A surface that mixes oily side chains with acidic loops asks two things of a binder: it must cover the hydrocarbon, and it must offer partners to any charges it shields from water. This site on an Actinomycetes oxygenase posed that problem for a series of nanobody variants. Every structure and outcome here came from computation, and none was measured.

The target sequence: MFKPNVWPTEVVELRDLLTTYIEAMRRLSDDLLALFSAALTLPANPFDGLADRPTWTCNINHYPPMSSVGEPEPGQFRIGPHTDFGTVTVLDREPGAGGLQVYTDEGGWEDAPYDPDALTVNIGDLLEYWSGKRWPSGRHRVLPPQADAPEEDLVSLIYFYELNHDAQVTPLEPPIGTVAGLGPVTSADFIKTRLDAITL

The starting nanobody: DVQLVESGGGLVQAGGSLRLSCAASGFTGGDLISYWGRQAPGKGREWVSGIFKRTGVTAYASSVKGRFTISRDNAKNTLYLQMNNLKPEDTALYYCAKLRFTDGVPTYWGQGTQVTVSS

Folding the sequences together gives this model.
């Protein structure tokens, strides 16, 4: 009889490693929003200091092999088509045949580009709104297990850059934004409006 | 089959250095975190250091921070632990481990390599 390889104390120290990871992703996302603001020649980053009290920041998504979950039904996805509600989502994803797809008007559903030396960044609905619709949110999905890669077993670390619920987001007006008169919202009100629209 | 094989242990004088290696095979994915642990004689297991595969984010136990450096070579699928300024309290069996993010988050670990630091 052999003992299990898992021991309880490693879970505690894993928490410290994950905490360090989340802080690194927050700094990266702070820098991304500062870069977006500088790219639009804004005098300051309007998000500075508005993401220091998040309630949910990170998921670990496991995508099991076909042997674990069976063959997919027609039209079944690991994650169905959607957009993220927030500002940016940073994905540390593994490549695969059953991987991330993005939607474009020109090509429809296409495999998201993968670079082994890079993270994937997805634009969410709140950033689209802030940009005055200049930058559309990314519609995406995750394919089911594929018949030509039945043993594929994928993991993604997903960081959500969540603004404080009371953070005010003032959309950019034309000519920087593309839509006039959108009006300011709080992050909480914006998310609630999106949730209500889905549940109707 | 997953295998983890440690090497590079040995006898060293206090203040000296060693570099441990951990060769991994049999992983097909899901191994986003690797780490080193150690077990001194008559003591429980102690987490030493961990690293994320793609980002290279690291963390260290306070007892080794500033003296030990974890790294990896993804092309060789090898994890390293550079141990500098070794102290007698660093004497332990050192083992590498990988976390696989599945149901239950199982940990795979090797048999270990002995490090002995003399005063």
């Amino acid at each position: 009889m052999f003992k299990p390889n898992v021991w309880p104390t490693e879970v505690v120290e894993l928490r410290d490693l994950l905490t360090t990871y989340i802080e690194a992703m927050r700094r990266l996302s702070d820098d991304l929003l500062a870069l977006f603001s500088a790219a639009l020649t804004l005098p300051a980053n309007p998000f500075d200091g508005l993401a220091d009290r998040p309630t949910w920041t990170c998921n670990i998504n496991h995508y099991p092999p076909m042997s674990s979950v069976g063959e997919p039904e027609p039209g079944q996805f690991r994650i169905g088509p959607h957009t993220d509600f927030g500002t940016v989502t940073v994905l540390d994803r593994e490549p695969g045949a059953g991987g991330l797809q993005v939607y474009t008007d020109e090509g429809g559903w296409e495999d998201a580009p993968y670079d082994p030396d890079a993270l994937t960044v997805n634009i969410g609905d709140l950033l689209e709104y802030w940009s005055g619709k200049r930058w559309p949110s990314g519609r995406h999905r995750v394919l089911p297990p594929q018949a030509d890669a039945p043993e594929e077993d994928l993991v993604s670390l997903i960081y959500f850059y969540e603004l404080n619920h009371d953070a005010q987001v003032t959309p950019l007006e034309p000519p920087i934004g593309t839509v006039a008169g959108l009006g300011p919202v709080t992050s909480a009100d914006f998310i609630k409006t999106r949730l209500d629209a889905i549940t109707l | 089959d997953v295998q983890l094989v440690e090497s590079g242990g040995g006898l060293v004088q206090a203040g000296g250095s060693l570099r441990l290696s951990c060769a991994a095979s049999g992983f097909t994915g899901g191994d986003l975190i690797s780490y080193w642990g150690r077990q001194a004689p008559g003591k429980g297991r102690e987490w030493v250091s961990g690293i994320f595969k793609r980002t290279g984010v690291t963390a260290y136990a306070s007892s080794v921070k500033g003296r030990f450096t974890i790294s990896r070579d993804n092309a060789k699928n090898t994890l390293y632990l550079q141990m500098n300024n070794l102290k007698p309290e660093d004497t332990a069996l050192y083992y590498c481990a990988k976390l696989r993010f599945t149901d239950g988050v199982p940990t795979y670990w090797g048999q270990g390599t002995q490090v002995t630091v003399s005063s």

Residues are numbered sequentially along each chain, without an antibody numbering scheme. Each trial was built on the running best, initially the starting nanobody, and compared with it.

## Trial 1: position 107

With T to S at position 107, the binder was predicted to bind about as before. Neither side chain made steady contact with the target from this spot in the CDR3 loop, so losing a methyl group probably changed little. T107 stayed.

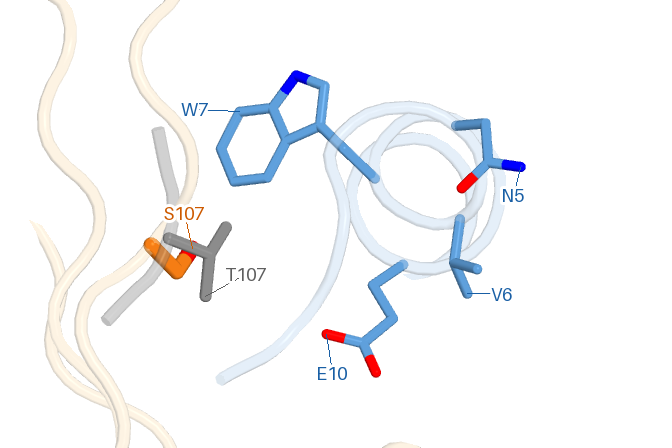
T to S at position 107, with the old side chain in gray, the new one in orange, and target N5, V6, W7 and E10 in blue. In every panel, a dashed line is a polar contact in that particular model; the text counts only contacts that most of the models share.

## Trial 2: position 59

Set against the running best, A to F at position 59 gave inferior predicted binding. In CDR2, A59 had rested against the target's helical L17, while the variant could not be placed on the target with confidence. A phenyl ring may have needed more room than the helix allowed.

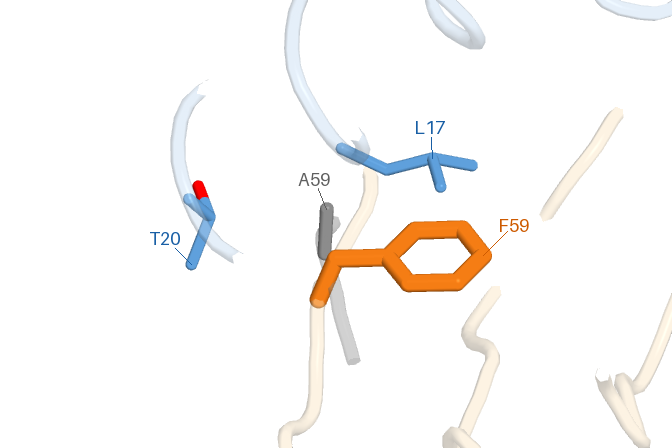
A to F at position 59, beside target L17 and T20.

## Trial 3: position 57

Taken alone, V to Y at position 57 loosened the modelled binding. V57 in CDR2 had lain against target T20 and Y21. No reliable binding arrangement emerged with tyrosine, whose long, polar-tipped ring perhaps suited this helical surface less than a compact hydrocarbon did.

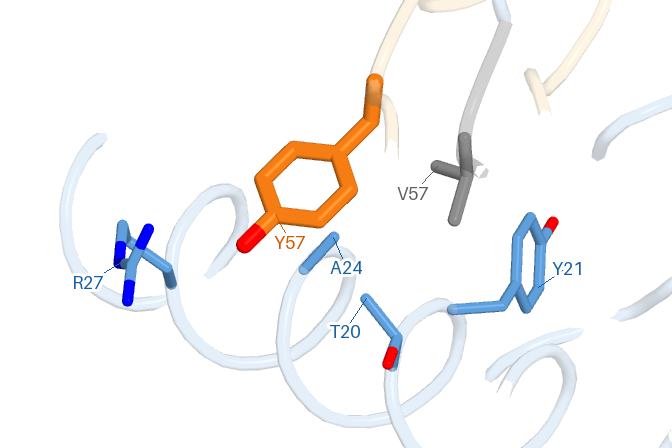
V to Y at position 57, with target T20, Y21, A24 and R27.

## Trial 4: position 100

In a word, the prediction for R to Y at position 100 was worse. The CDR3 arginine had formed a salt bridge with target D153, and the variant's placement was uncertain. Tyrosine can donate a hydrogen bond but carries no positive charge, so the missing ion pair was a plausible cause.

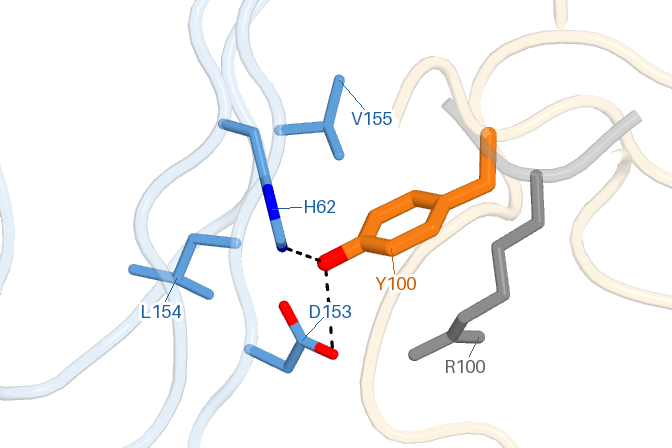
R to Y at position 100, near target H62, D153 and V155.

## Trial 5: position 29

The substitution G to Q at position 29 was expected to leave affinity intact. Both versions of this CDR1 residue only grazed target E94 and D153. Glutamine's amide apparently found no useful partner, and the glycine was retained.

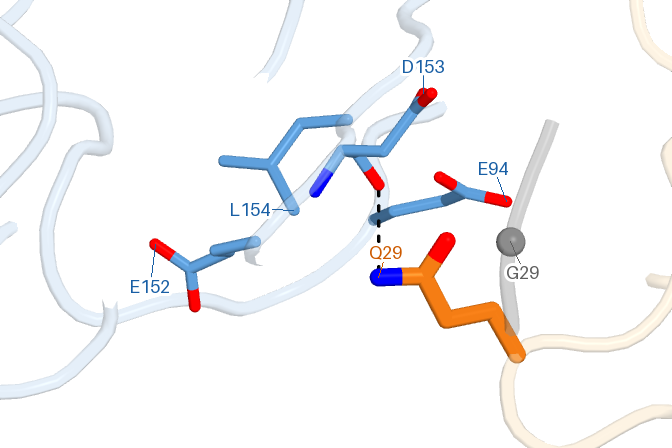
G to Q at position 29, alongside target E94, E152 and D153.

## Trial 6: position 55

Carrying T to R at position 55, the nanobody was predicted to bind less readily. T55 in CDR2 had leaned on target Y21, but the variant gave no trustworthy complex. Although the target's acidic D92 lay nearby, a long, charged side chain may have been hard to accommodate next to the binder's own R54.

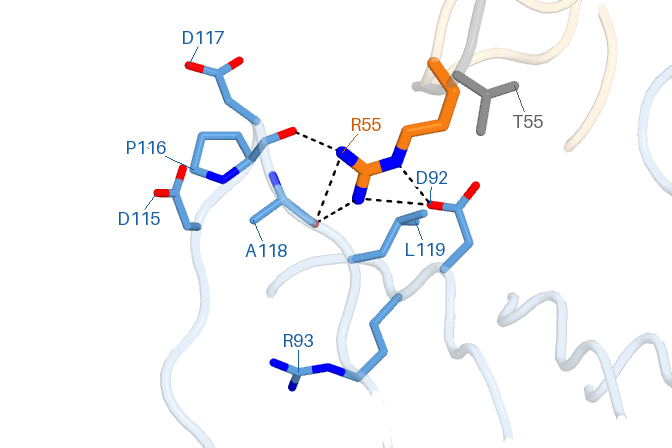
T to R at position 55, with target D92, R93, D117 and L119.

## Trial 7: position 51

Compared with the running best, I to V at position 51 was indistinguishable in computed binding. Either CDR2 residue merely brushed target L17, suggesting that the removed carbon had contributed little to the interface. I51 remained.

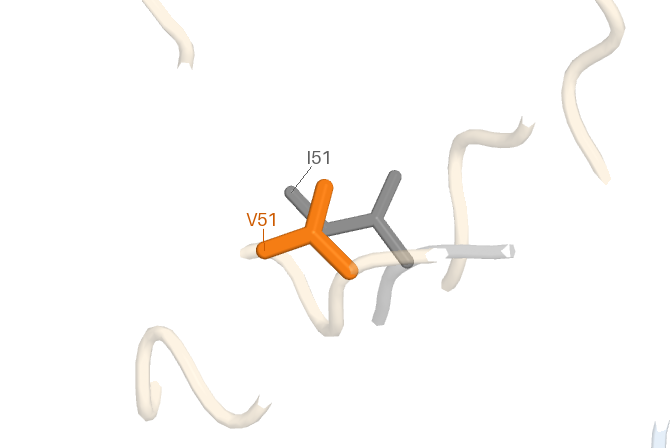
I to V at position 51, with no target residue close enough to draw.

## Trial 8: positions 52 and 100

Taken together, F to L at position 52 and R to I at position 100 weakened predicted binding. The ring of F52 in CDR2 had nestled among target L17, L18, Y21 and L157, while the binder's R100 had paired with target D153. The new contacts could not be established. Leucine offers less surface and isoleucine has no charge, so either substitution, or both, could have been responsible.

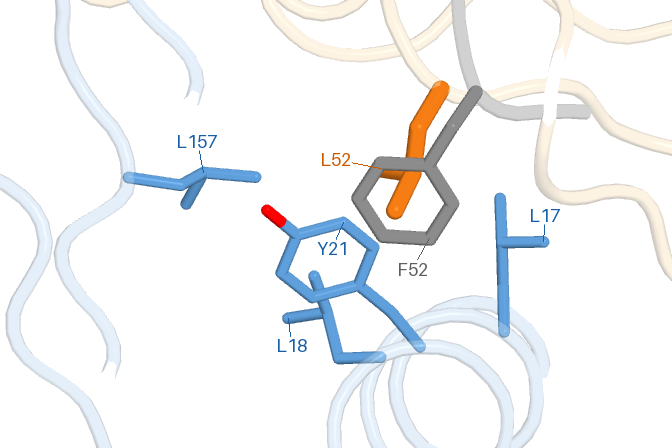
F to L at position 52, among target L17, L18, Y21 and L157.

## Trial 9: position 57

If I had to sum up the prediction for V to I at position 57 in a word, it would be better. Isoleucine met the same target residues, T20 and Y21, while the binder's L99 lost its contact with target L14. No new partner explained the gain, though the extra carbon may have filled the space against the helix more snugly. This variant became the running best.

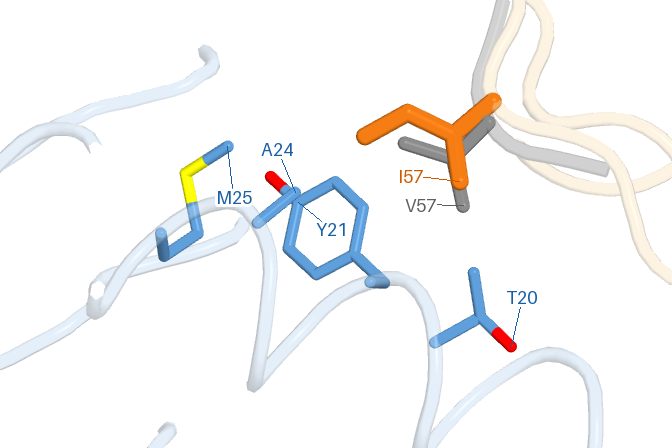
V to I at position 57, beside target T20, Y21, A24 and M25.

## Trial 10: position 57

The substitution I to R at position 57 was expected to lower affinity sharply. Isoleucine had covered target T20 and Y21, whereas arginine left the binder without a dependable placement. As with tyrosine, the likely trouble was a larger, more polar group on a patch suited to modest hydrocarbons.

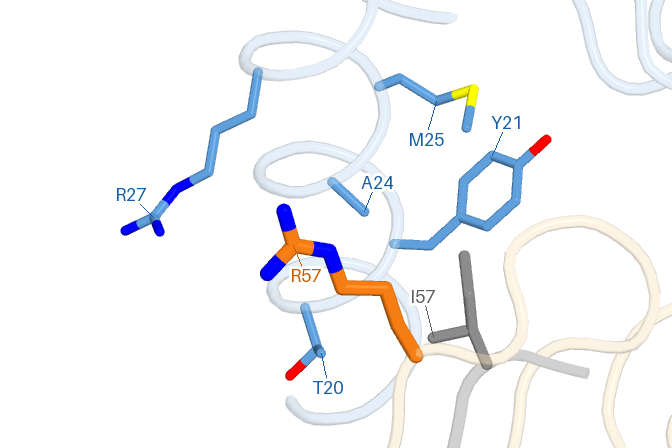
I to R at position 57, with target T20, Y21, A24 and R27.

## Trial 11: positions 53 and 58

With K to L at position 53 and T to A at position 58, the binder was predicted to bind more readily. Both sat in CDR2, at the margin of the interface. K53 had grazed target E94, and leucine made no steady contact, while position 58 skimmed target L17 and T20 before and after.

Elsewhere, the binder's D31 gained a backbone hydrogen bond to target E94, and the binder's R54 shifted its packing from target Y114 to R93. The benefit may therefore have come from a resettling of the loops. Neither substitution could be credited separately, and both were carried forward.

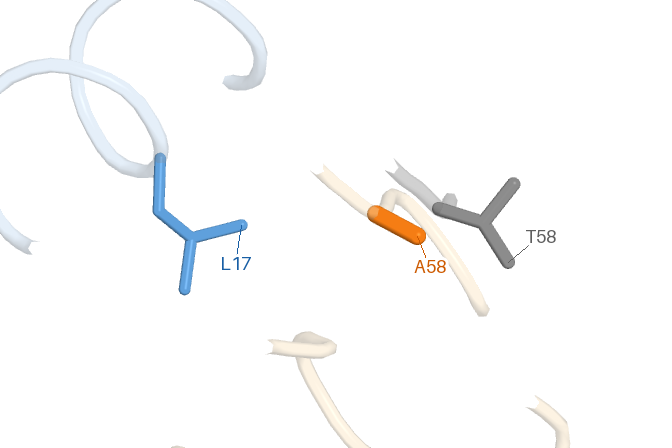
T to A at position 58, near target L17.

## Trial 12: position 54

Set against the running best, R to Y at position 54 was far inferior in predicted binding. This CDR2 arginine had formed a salt bridge with target D92 and hydrogen bonds to target Y114 and the backbone of R93, P116 and A118. Tyrosine simply lay against target E94 and P95. Arginine's charged tip donates hydrogen bonds in several directions, a role that a single hydroxyl presumably could not fill.

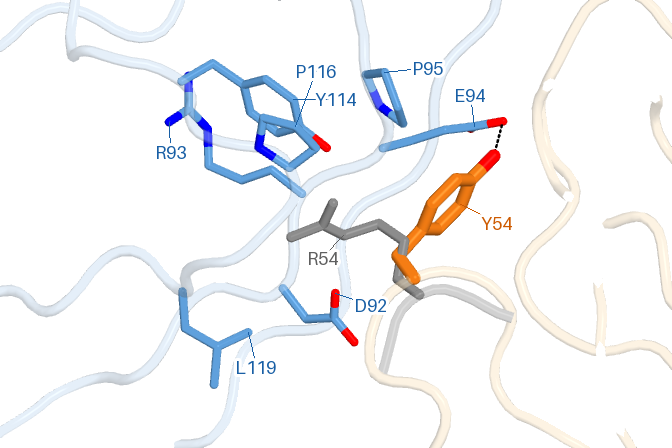
R to Y at position 54, with target D92, R93, E94, P95, Y114 and P116.

## Trial 13: positions 55 and 100

As a pair, T to F at position 55 and R to D at position 100 made the modelled binding much weaker. T55 had only light contact with target Y21, D92 and L119, whereas phenylalanine pressed against D92, D117, A118 and L119. The binder's D100 lost the salt bridge to target D153 and found no steady partner. Covering acidic groups with an oily ring could have been costly, as could putting one acid near another, but the trial did not separate these effects.

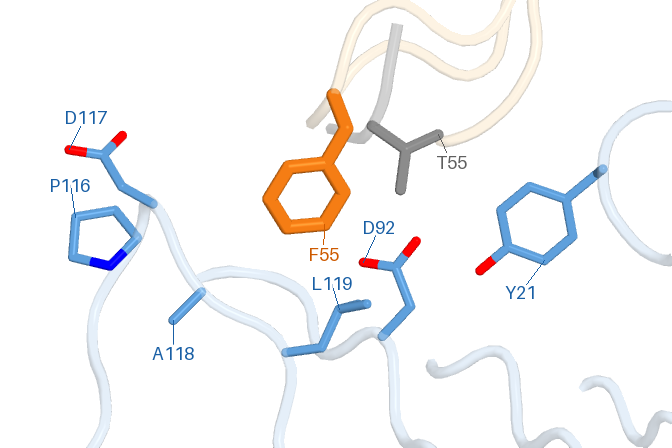
T to F at position 55, near target Y21, D92, D117, A118 and L119.

## Trial 14: position 57

For I to V at position 57, the one-word prediction was worse. Isoleucine by now reached target A24 as well as T20 and Y21, and valine fell short of A24. Neighboring contacts also shifted, with the binder's R54 losing its hydrogen bond to the backbone of target A118. The result agreed with trial 9 in suggesting that the extra carbon mattered.

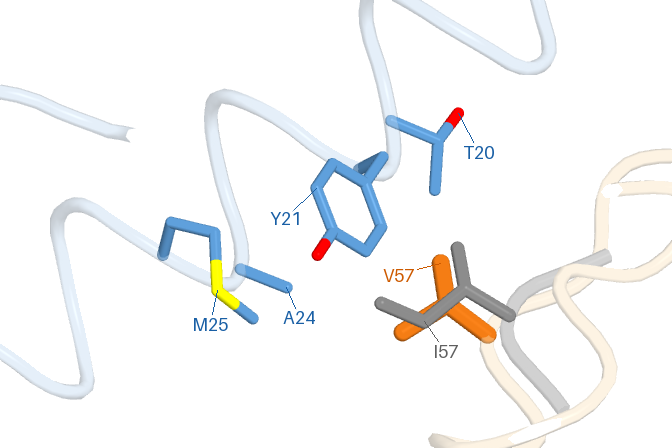
I to V at position 57, alongside target T20, Y21, A24 and M25.

## Trial 15: position 59

The substitution A to V at position 59 was expected to lower affinity greatly. Valine kept alanine's contact with target L17 and added T20, while the binder's R54 gained packing against target D92. Added contact need not mean a better fit: together with the phenylalanine result, this suggested room for only a very small side chain.

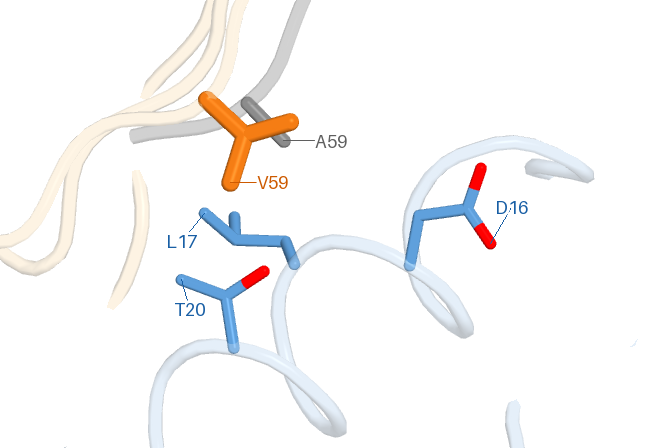
A to V at position 59, beside target D16, L17 and T20.

## Trial 16: position 32

Given L to I at position 32, the nanobody was predicted to bind more readily. This CDR1 residue kept its contacts with the target's strand residues V155 and L157 and added E94. The binder's framework residue W109 also settled against target N5. Isoleucine is the same size as leucine but branches nearer the backbone, so shape was the likely difference. The variant became the running best.

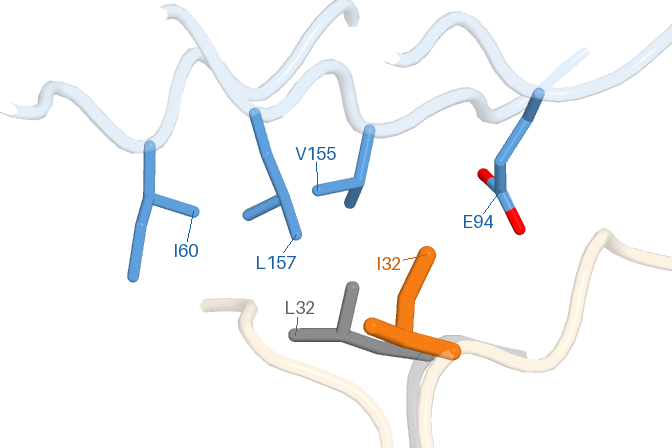
L to I at position 32, with target I60, E94, V155 and L157.

## Trial 17: position 107

Beside the running best, T to I at position 107 showed inferior computed binding. Threonine had skirted target P4, N5 and P8, while isoleucine only brushed E10, and the binder's W109 lost contact with target N5. Since serine had been tolerated earlier, this position may have preferred a small, hydroxyl-bearing residue, though such faint contacts left the cause uncertain.

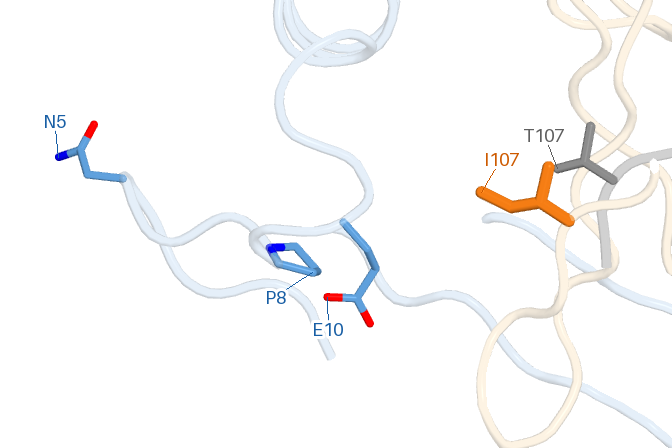
T to I at position 107, near target N5, P8 and E10.

## Trial 18: position 31

Taken alone, D to F at position 31 left predicted binding about as tight as that of the running best. Both CDR1 residues made only glancing contact with target E94, and D31 was kept. The contact between binder W109 and target N5 disappeared here too, suggesting that its loss alone did not explain the previous trial.

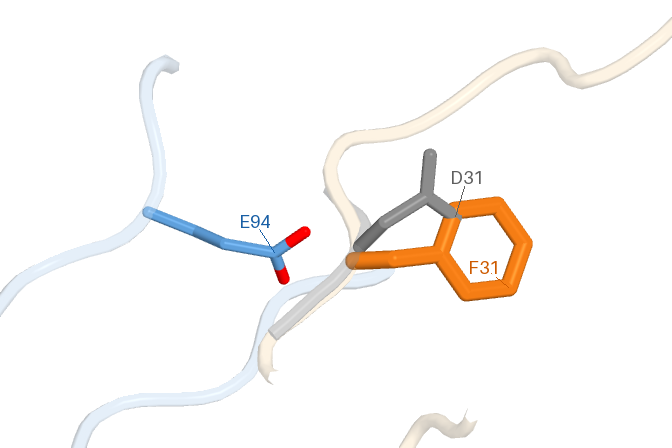
D to F at position 31, beside target E94.

## What the target wanted

The overall best design came from trial 16, and its predicted binding was far better than that of the start. It carried L to I at position 32, K to L at position 53, V to I at position 57 and T to A at position 58.

Its sequence: DVQLVESGGGLVQAGGSLRLSCAASGFTGGDIISYWGRQAPGKGREWVSGIFLRTGIAAYASSVKGRFTISRDNAKNTLYLQMNNLKPEDTALYYCAKLRFTDGVPTYWGQGTQVTVSS

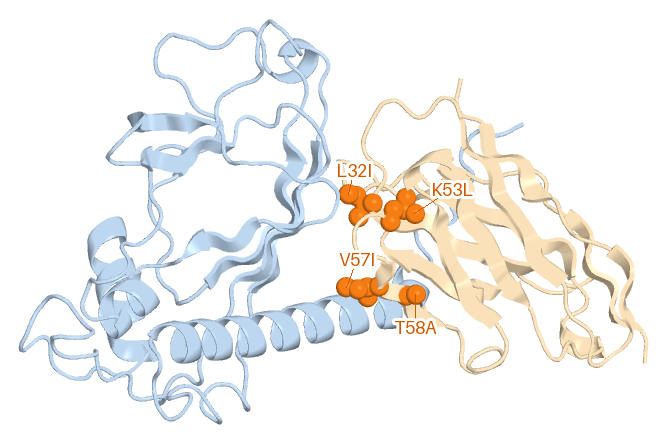
The whole final complex, with the target in pale blue, the binder in pale orange and the side chains that differ from the start as orange spheres.

The predictions favored closely fitted hydrophobic side chains on the binder: isoleucine at 32 against the target's strand, and isoleucine at 57 and a small alanine at 59 against its helix. The aromatic F52 spanned both surfaces, though it was never changed alone. For the target's acidic residues, they favored arginine at 54, bonded to D92 and the nearby backbone, and arginine at 100, paired with D153.

Binder positions 29, 31 and 51 tolerated the substitutions tried. The changes to avoid, by these predictions, were replacing either arginine, enlarging position 59, shortening position 57 or making it large and polar, and exchanging threonine for arginine at 55 or isoleucine at 107.